The surface this binder covers is made mostly of helices and the loops between them, and it belongs to a Flavobacteriales enzyme, GDP-mannose-dependent alpha-(1-6)-phosphatidylinositol monomannoside mannosyltransferase. The binder is a 63-residue miniprotein with three helices. Nothing here is measured: the structures are computed, and every verdict on binding is inferred from them.

Target sequence: MNLSNETKIVGNICSLTKQKDVKTFIDSAKVIIENYNEEIAFVIIGDGVLKDDLKEYSELKGLNDKVYFLGFRDNVDELLPELDVLLITSLTEGLPLSIYEAFASRVPIVSTKAGGISEVVKNNETGFVSEIKDVDDLAKKVILILLNDELRNNIIENAYQLVSTKFDLKNLEENYLNYYKTLNQ

Starting binder: MEEKVKKAFKEFYKGLKELRKQGLSPEEFLKKAYKASPPLRRAVYELAAENDDEDVEEIVIIF

Here is the predicted structure of the unmutated complex.
């Protein structure tokens, strides 16, 4: 991956499985590239059963030089803060830890309204939320964040304040305990 | 395979409990928790790479 310092980076850190609907991420990337006039790259950090299918899909869309599959990375704590936008296109979610880390790192989020995401990502307040599979709306909101410094700064500051002042660390522990209990049954 | 993921969850949860005891700010807590997540994330992704989506559906929604 050969990127300049001026290149905007839109990415996600997720498993490459049906639930994460990475095809919608790739489709959104194509719309963004067609409507955003500056240098931009898209990174997909993760692995999963759909990896080869998704790489082939990206190639068929003509996106080999813009969409990068970086594989599983142990250093996600170093990579996520380097994103200009965290773009989440999932069909279903719990409440992924990457959302809280993005809030803490002042990385703006554009996401589908999957699962528990709407509990903390509030449209036009702490991020942007689109309908599931709404490629055009997701792309529009990414472009809006990239072009509007005042809006972006308001969004990331609101999200940071939410995680800094109102975040309940005990509830996070309980959520992970509940996931663990689900695995035992 | 599920035993590997269960073990990784247990270790991650244990780590979160210990971090909470340190009196960290929410920002510091989250950064350390996220930094500690790769062993669990790896176990989940390995299960997802070897199995049908239905078999791993409940697990992958946390990452």
């Amino acid at each position: 991956m050969n990127l300049s310092n001026e290149t905007k980076i839109v990415g996600n850190i997720c498993s490459l499985t049906k639930q994460k609907d990475v095809k919608t991420f790739i489709d959104s990337a194509k719309v963004i590239i067609e409507n955003y006039n500056e240098e931009i790259a898209f990174v997909i950090i993760g692995d999963g059963v759909l990896k080869d299918d998704l790489k082939e899909y990206s190639e068929l869309k003509g996106l080999n030089d813009k969409v990068y599959f970086l594989g599983f990375r142990d250093n996600v704590d170093e990579l996520l803060p380097e994103l200009d936008v965290l773009l989440i296109t999932s069909l279903t979610e719990g409440l992924p830890l990457s959302i809280y880390e993005a809030f803490a790192s002042r990385v703006p989020i554009v996401s589908t309204k999957a699962g528990g995401i709407s509990e903390v990502v509030k449209n036009n307040e702490t991020g942007f939320v689109s309908e599931i599979k709404d490629v055009d709306d997701l792309a529009k909101k990414v472009i809006l964040i990239l072009l509007n410094d005042e809006l972006r700064n308001n969004i990331i500051e609101n999200a940071y304040q939410l995680v800094s002042t109102k975040f309940d660390l005990k509830n996070l522990e309980e959520n992970y305990l509940n996931y663990y209990k689900t695995l035992n049954q | 395979m599920e035993e590997k993921v269960k073990k990784a969850f247990k270790e991650f949860y244990k780590g979160l409990k210990e971090l909470r005891k340190q009196g960290l700010s929410p920002e510091e807590f989250l950064k350390k928790a996220y930094k500690a997540s790769p062993p669990l994330r790896r176990a989940v992704y390995e299960l997802a790479a070897e199995n049908d989506d239905e078999d791993v559906e409940e697990i992958v929604i946390i990452f």

Each variant carries mutations in the binder and is compared with the working design, the best one so far.

Is the binder predicted to bind worse after L16N, E27D and Y34L? In the first helix, L16 touches the target's Y176. In the second, E27 hydrogen-bonds to target Y160, and Y34 lies among target V76, D77, L80, L97, S98 and E101, hydrogen-bonding to S98. Yes, far worse. No reliable bound arrangement emerges, so the new contacts are unknown. Losing a well-surrounded ring or making a greasy position polar could each be costly.

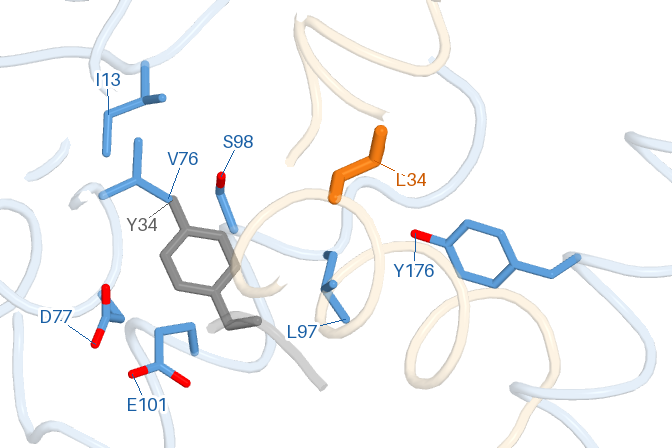
Y34L laid onto the earlier pose near target V76, L97 and S98, with the old side chain gray, the new one orange and target residues blue. Here and below, any dashes link polar atoms that lie close in one sampled model; the text goes by what most predictions agree on, which may be fewer bonds.

What is the predicted effect of L16R and I61V? L16 rests against the target's Y176, while I61, in the third helix, meets target Q19, T92, E93 and G94. Negative, and strongly so. The binder again finds no dependable placement. A charge replacing leucine seems more disruptive than trimming isoleucine, though neither is tested alone.

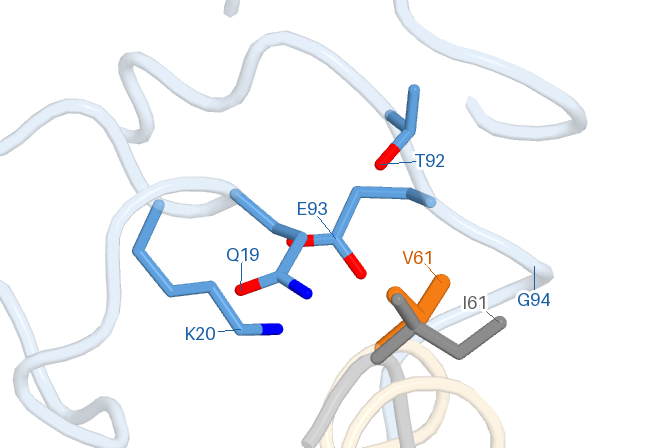
I61V beside target Q19, T92, E93 and G94.

Is predicted binding worse or better with L16E and R42V? L16 contacts the target's Y176, and R42, in the second helix, lies against target F72 and forms a salt bridge with D74. Much worse, with no trustworthy complex to inspect. Every polar or charged replacement of L16 has fared badly, suggesting a need for a hydrophobic residue, but each comes with other mutations.

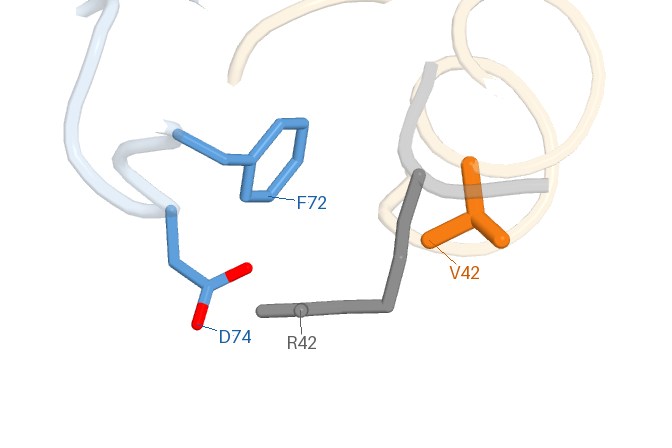
R42V laid onto the earlier pose beside target F72 and D74.

Do F12Y, Y13H and F63E leave a weaker predicted binder than the working design? In the first helix, F12 touches the target's Y176 and Y13 touches its E173 and L177. The backbone of the terminal F63 hydrogen-bonds to target K20. Yes, a weaker one. Its placement is uncertain, so contacts cannot explain the loss, although all three mutations make aromatic positions more polar.

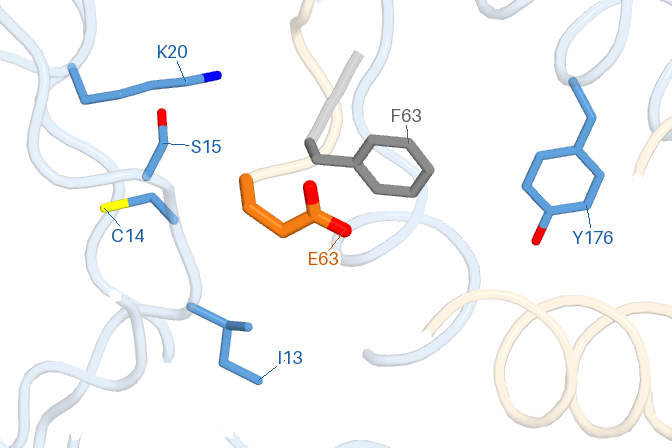
F63E near target I13, C14, S15 and K20.

What do V5L and V60A do to predicted binding? V5, in the first helix, grazes the target's L183. V60, in the third, touches target Q19 and hydrogen-bonds through its backbone to K20. Nothing much. L5 reaches L183 more fully and binder L40 picks up target Y176, while A60 only brushes Q19 and K20. Small gains and losses may cancel, and the variant is set aside.

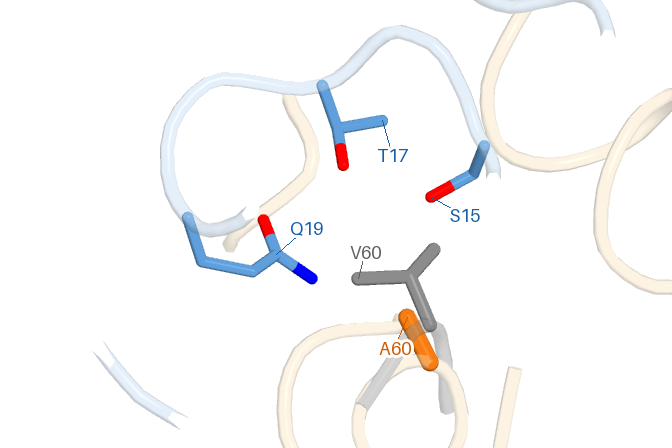
V60A near target S15, T17 and Q19.

Does E27V make modelled binding worse or better? E27, early in the second helix, leans on the target's Y160 and hydrogen-bonds to it. Better. Valine gives up the bond but keeps the contact and adds target S164, while binder K31 gains target A104. A compact nonpolar group probably suits this spot better than a flexible, charged one. E27V enters the working design.

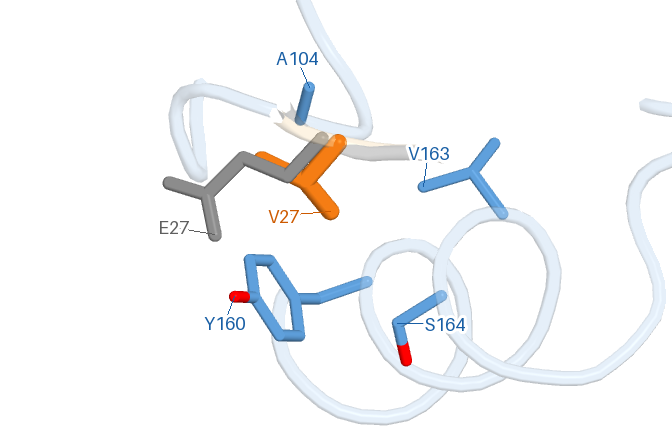
E27V among target A104, Y160, V163 and S164.

Is the binder expected to bind worse after I61L? I61 touches the target's Q19, T92 and E93, and shares a backbone hydrogen bond with G94. No, about the same. Leucine preserves all of these, though binder E57 loses touch with target Q19. Side-chain branching appears to matter little here, and isoleucine stays.

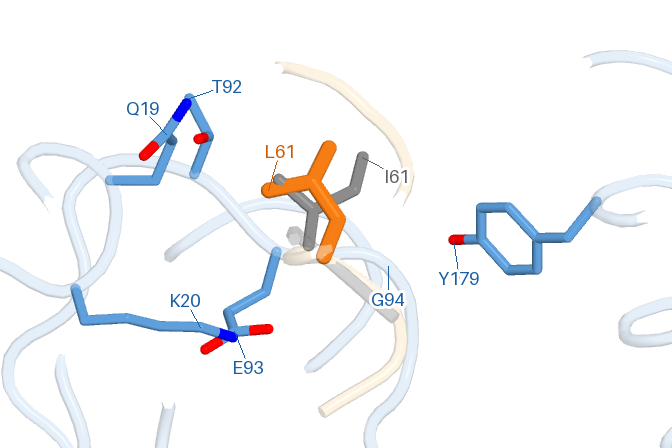
I61L beside target Q19, T92, E93 and G94.

What is the computed effect of P38I and I61E? P38, midway along the second helix, touches the target's D74, and I61 lies by target Q19, T92 and E93 with its backbone bonded to G94. Positive. I38 spreads across target F72, D74, V76 and D77, and E61 hydrogen-bonds to T92. Binder K17 loses target E173, and binder Y45 loses its bond to target S15. Fuller packing and the removal of a helix-disrupting proline could explain the gain, but the mutations are not separated. Both are carried forward.

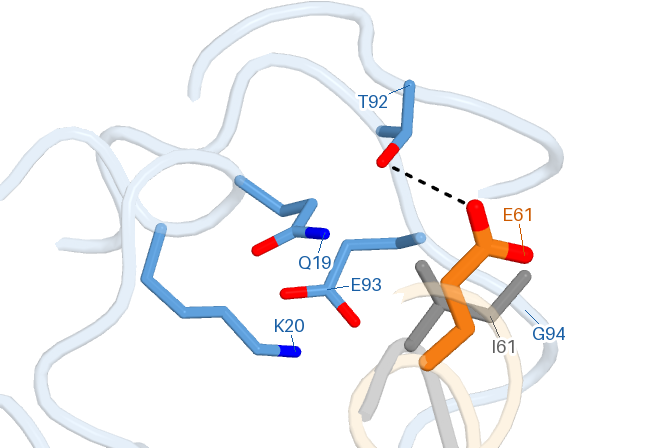
I61E beside target Q19, T92, E93 and G94.

Is predicted binding worse or better with F29W, L30F and A49Q? All lie in the second helix, where F29 touches the target's L169, L30 meets its Y100, V163 and F167, and A49 touches its G48. Far worse. Yet W29 adds target L172 and E173, F30 adds L169 and L172, and Q49 hydrogen-bonds to D47. Binder Y34 loses its bond to target S98. The extra contacts do not explain the drop, though two enlarged neighbours may crowd the fit.

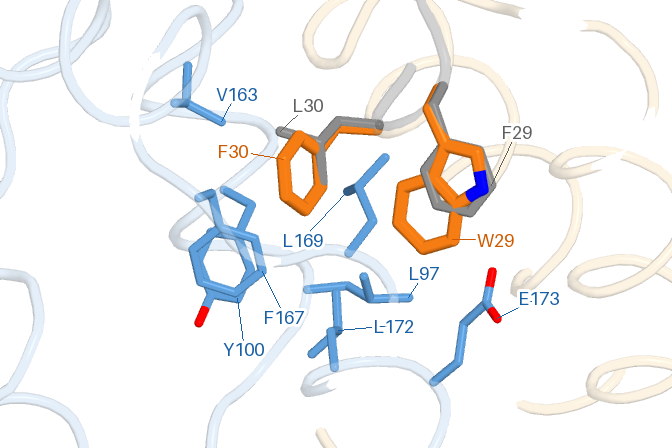
L30F and F29W near target Y100, V163, F167, L169 and L172.

Does R42K weaken the working design's predicted binding? R42 lies against the target's F72 and pairs with its D74. No, it binds about the same in the model. Lysine keeps the F72 contact without the salt bridge, so that charge pair seems dispensable. Arginine is retained.

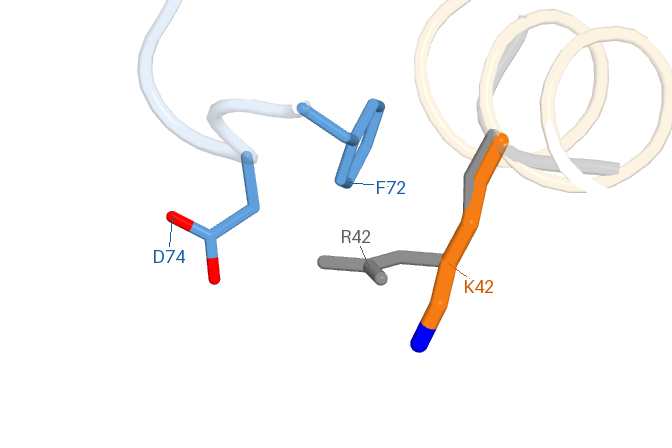
R42K beside target F72 and D74.

How would one word sum up the predicted effect of I38F? I38 touches the target's F72, D74, V76 and D77. Negative, by a wide margin. Phenylalanine keeps the others but loses F72, and binder Y34 loses its bond to target S98, despite small gains elsewhere. This lone mutation suggests that a rigid ring fits poorly in a space that accepts isoleucine or proline.

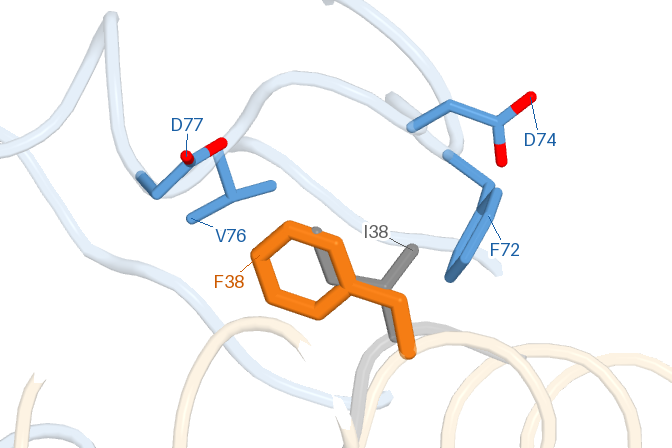
I38F among target F72, D74, V76 and D77.

Is binding expected to be worse or better with F9A, Y34F and V60S? F9, in the first helix, contacts the target's Y176, Y179, Y180 and L183. Y34 sits in the patch around target V76 and L97, bonded to S98, and V60 touches target S15 and bonds through its backbone to K20. Better. A9 only skims Y180 and L183, F34 keeps its neighbours except L80 but has no hydroxyl for S98, and S60 keeps the backbone bond. Binder R41 gains target I13, and binder D52 takes over from D53 at target T17 and K18. The binder may settle differently with less bulk, though no single mutation can be credited. All three join the working design.

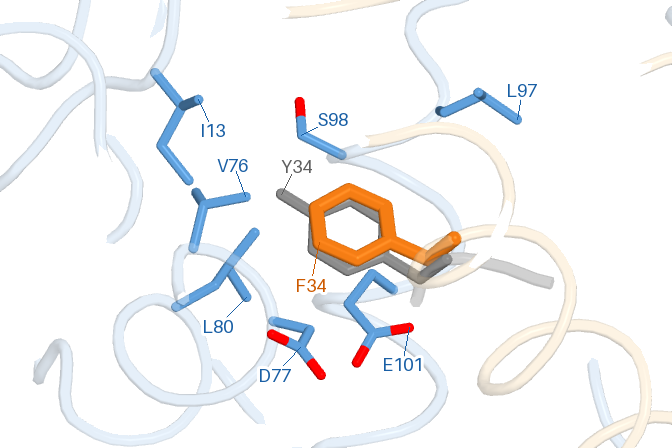
Y34F among target V76, D77, L80, L97, S98 and E101.

Is the binder predicted to bind worse after E61L? E61 now touches the target's E93 and shares a backbone hydrogen bond with G94. No, about the same. Leucine keeps both interactions, suggesting that the backbone matters more here than side-chain charge. Glutamate remains.

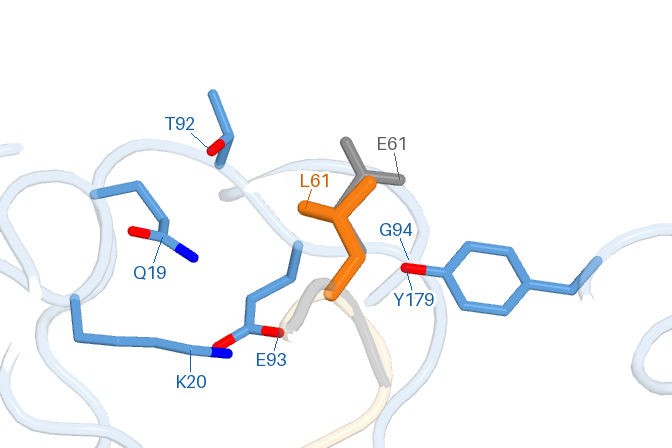
E61L near target T92, E93 and G94.

What is the modelled effect of L24W, A49S and I62V? The loop residue L24 grazes the target's L169, and A49 touches its G48. In the tail, I62 contacts target Y176, Y179 and Y180 and bonds backbone to backbone with L97. Neutral. W24 stays marginal, S49 hydrogen-bonds to D47 and G48, and V62 loses only Y180. Binder R41 loses target I13, and binder R42 loses its salt bridge. The new bonds may just offset the losses, and none of the mutations is kept.

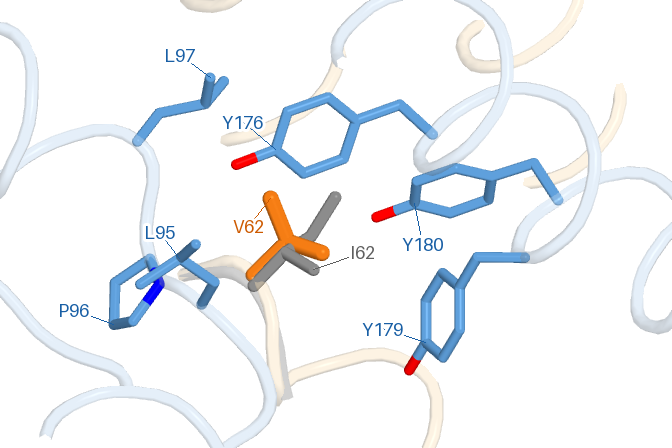
I62V near target L97, Y176, Y179 and Y180.

Does K35A make predicted binding worse or better? K35, in the second helix, rests against the target's D77. Neither. Alanine still touches D77, so lysine's charged tip probably contributes little, despite the nearby acid. The working design is unchanged.

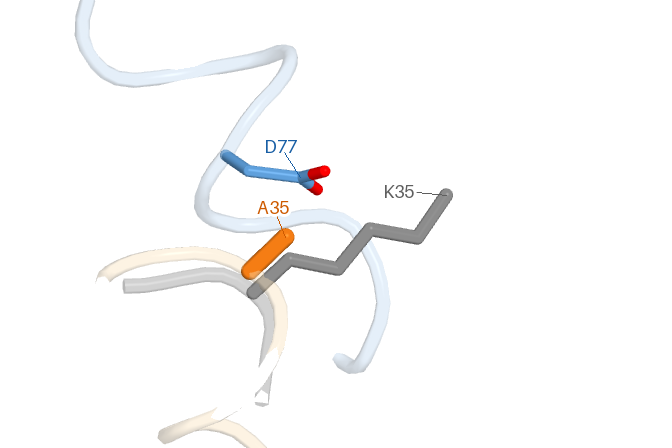
K35A beside target D77.

Do L40R, E50T and I59P yield a poorer predicted binder? In the second helix, L40 contacts the target's Y180 and E50 brushes its V49. In the third, I59 touches target L183 and bonds through its backbone to Y179. Yes, a much poorer one. R40 only grazes target Y176, and T50 and P59 make no lasting contact. Binder D52 also lets go of target T17 and K18. Plausibly, charge is unwelcome at position 40, or proline distorts the backbone near the tail.

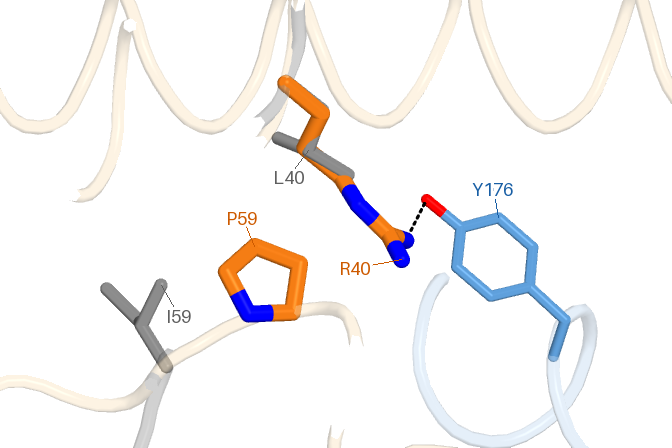
I59P and L40R with target Y176, the old binder laid onto the new pose.

What is the predicted effect of K10R, F29L and A48G? K10, in the first helix, has no steady partner. F29 touches the target's L169, and A48, in the second helix, shares a backbone hydrogen bond with target V49. Negative, and heavily so. R10 gains hydrogen bonds to target Y176 and Y180, while L29 and G48 keep the old contacts. However, binder L30 loses target V163, R41 loses target I13, and Y45 loses its bond to target C14. A smaller residue at 29 or a flexible glycine may unsettle the second helix.

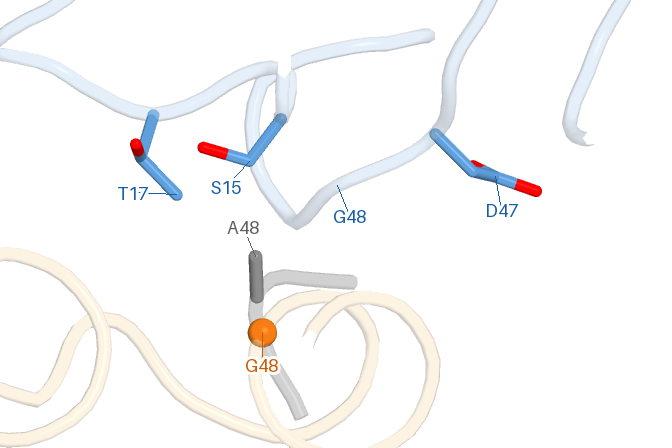
A48G near target S15, T17, D47 and G48.

The best design overall carries F9A, E27V, Y34F, P38I, V60S and I61E. It is predicted to bind far better than the start, with a confidently modelled interface.

Final binder: MEEKVKKAAKEFYKGLKELRKQGLSPVEFLKKAFKASIPLRRAVYELAAENDDEDVEEISEIF

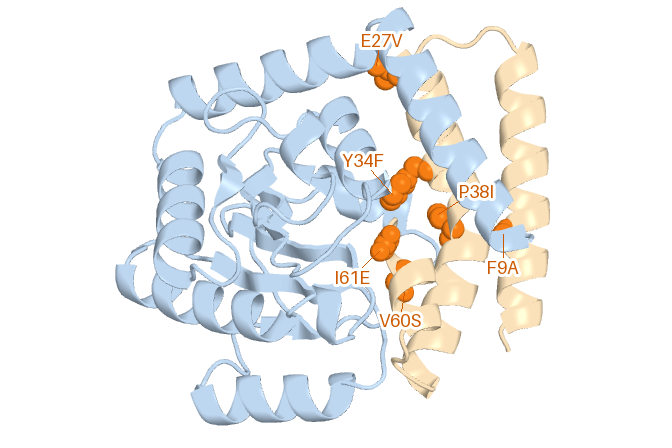
The whole final complex, with the target pale blue, the binder pale orange and side chains that differ from the start as orange spheres.

On this target, the predictions favor a second helix with well-fitted nonpolar side chains. That means valine at binder position 27 against target Y160 and S164, and isoleucine rather than phenylalanine at 38 against target F72 and V76. Less directly, they support keeping binder F29 and L30 by target L169, Y100 and V163, an aromatic ring at 34 by target L97, and leucine at 16 and 40. Binder Y45, never varied, holds the backbone of target C14. The binder's tail relies largely on backbone hydrogen bonds to target K20, G94, L97 and Y179, with I62 against target Y176, Y179 and Y180.

Position 61 accepts either a greasy or an acidic side chain, 35 needs no charge, and 42 can do without its salt bridge. Apart from the ring at 38, the warnings come from combined mutations: the predictions disfavor polar residues at 16, more polar replacements at 12, 13 and 63, extra bulk at 29 and 30, charge at 40, glycine at 48 and proline at 59.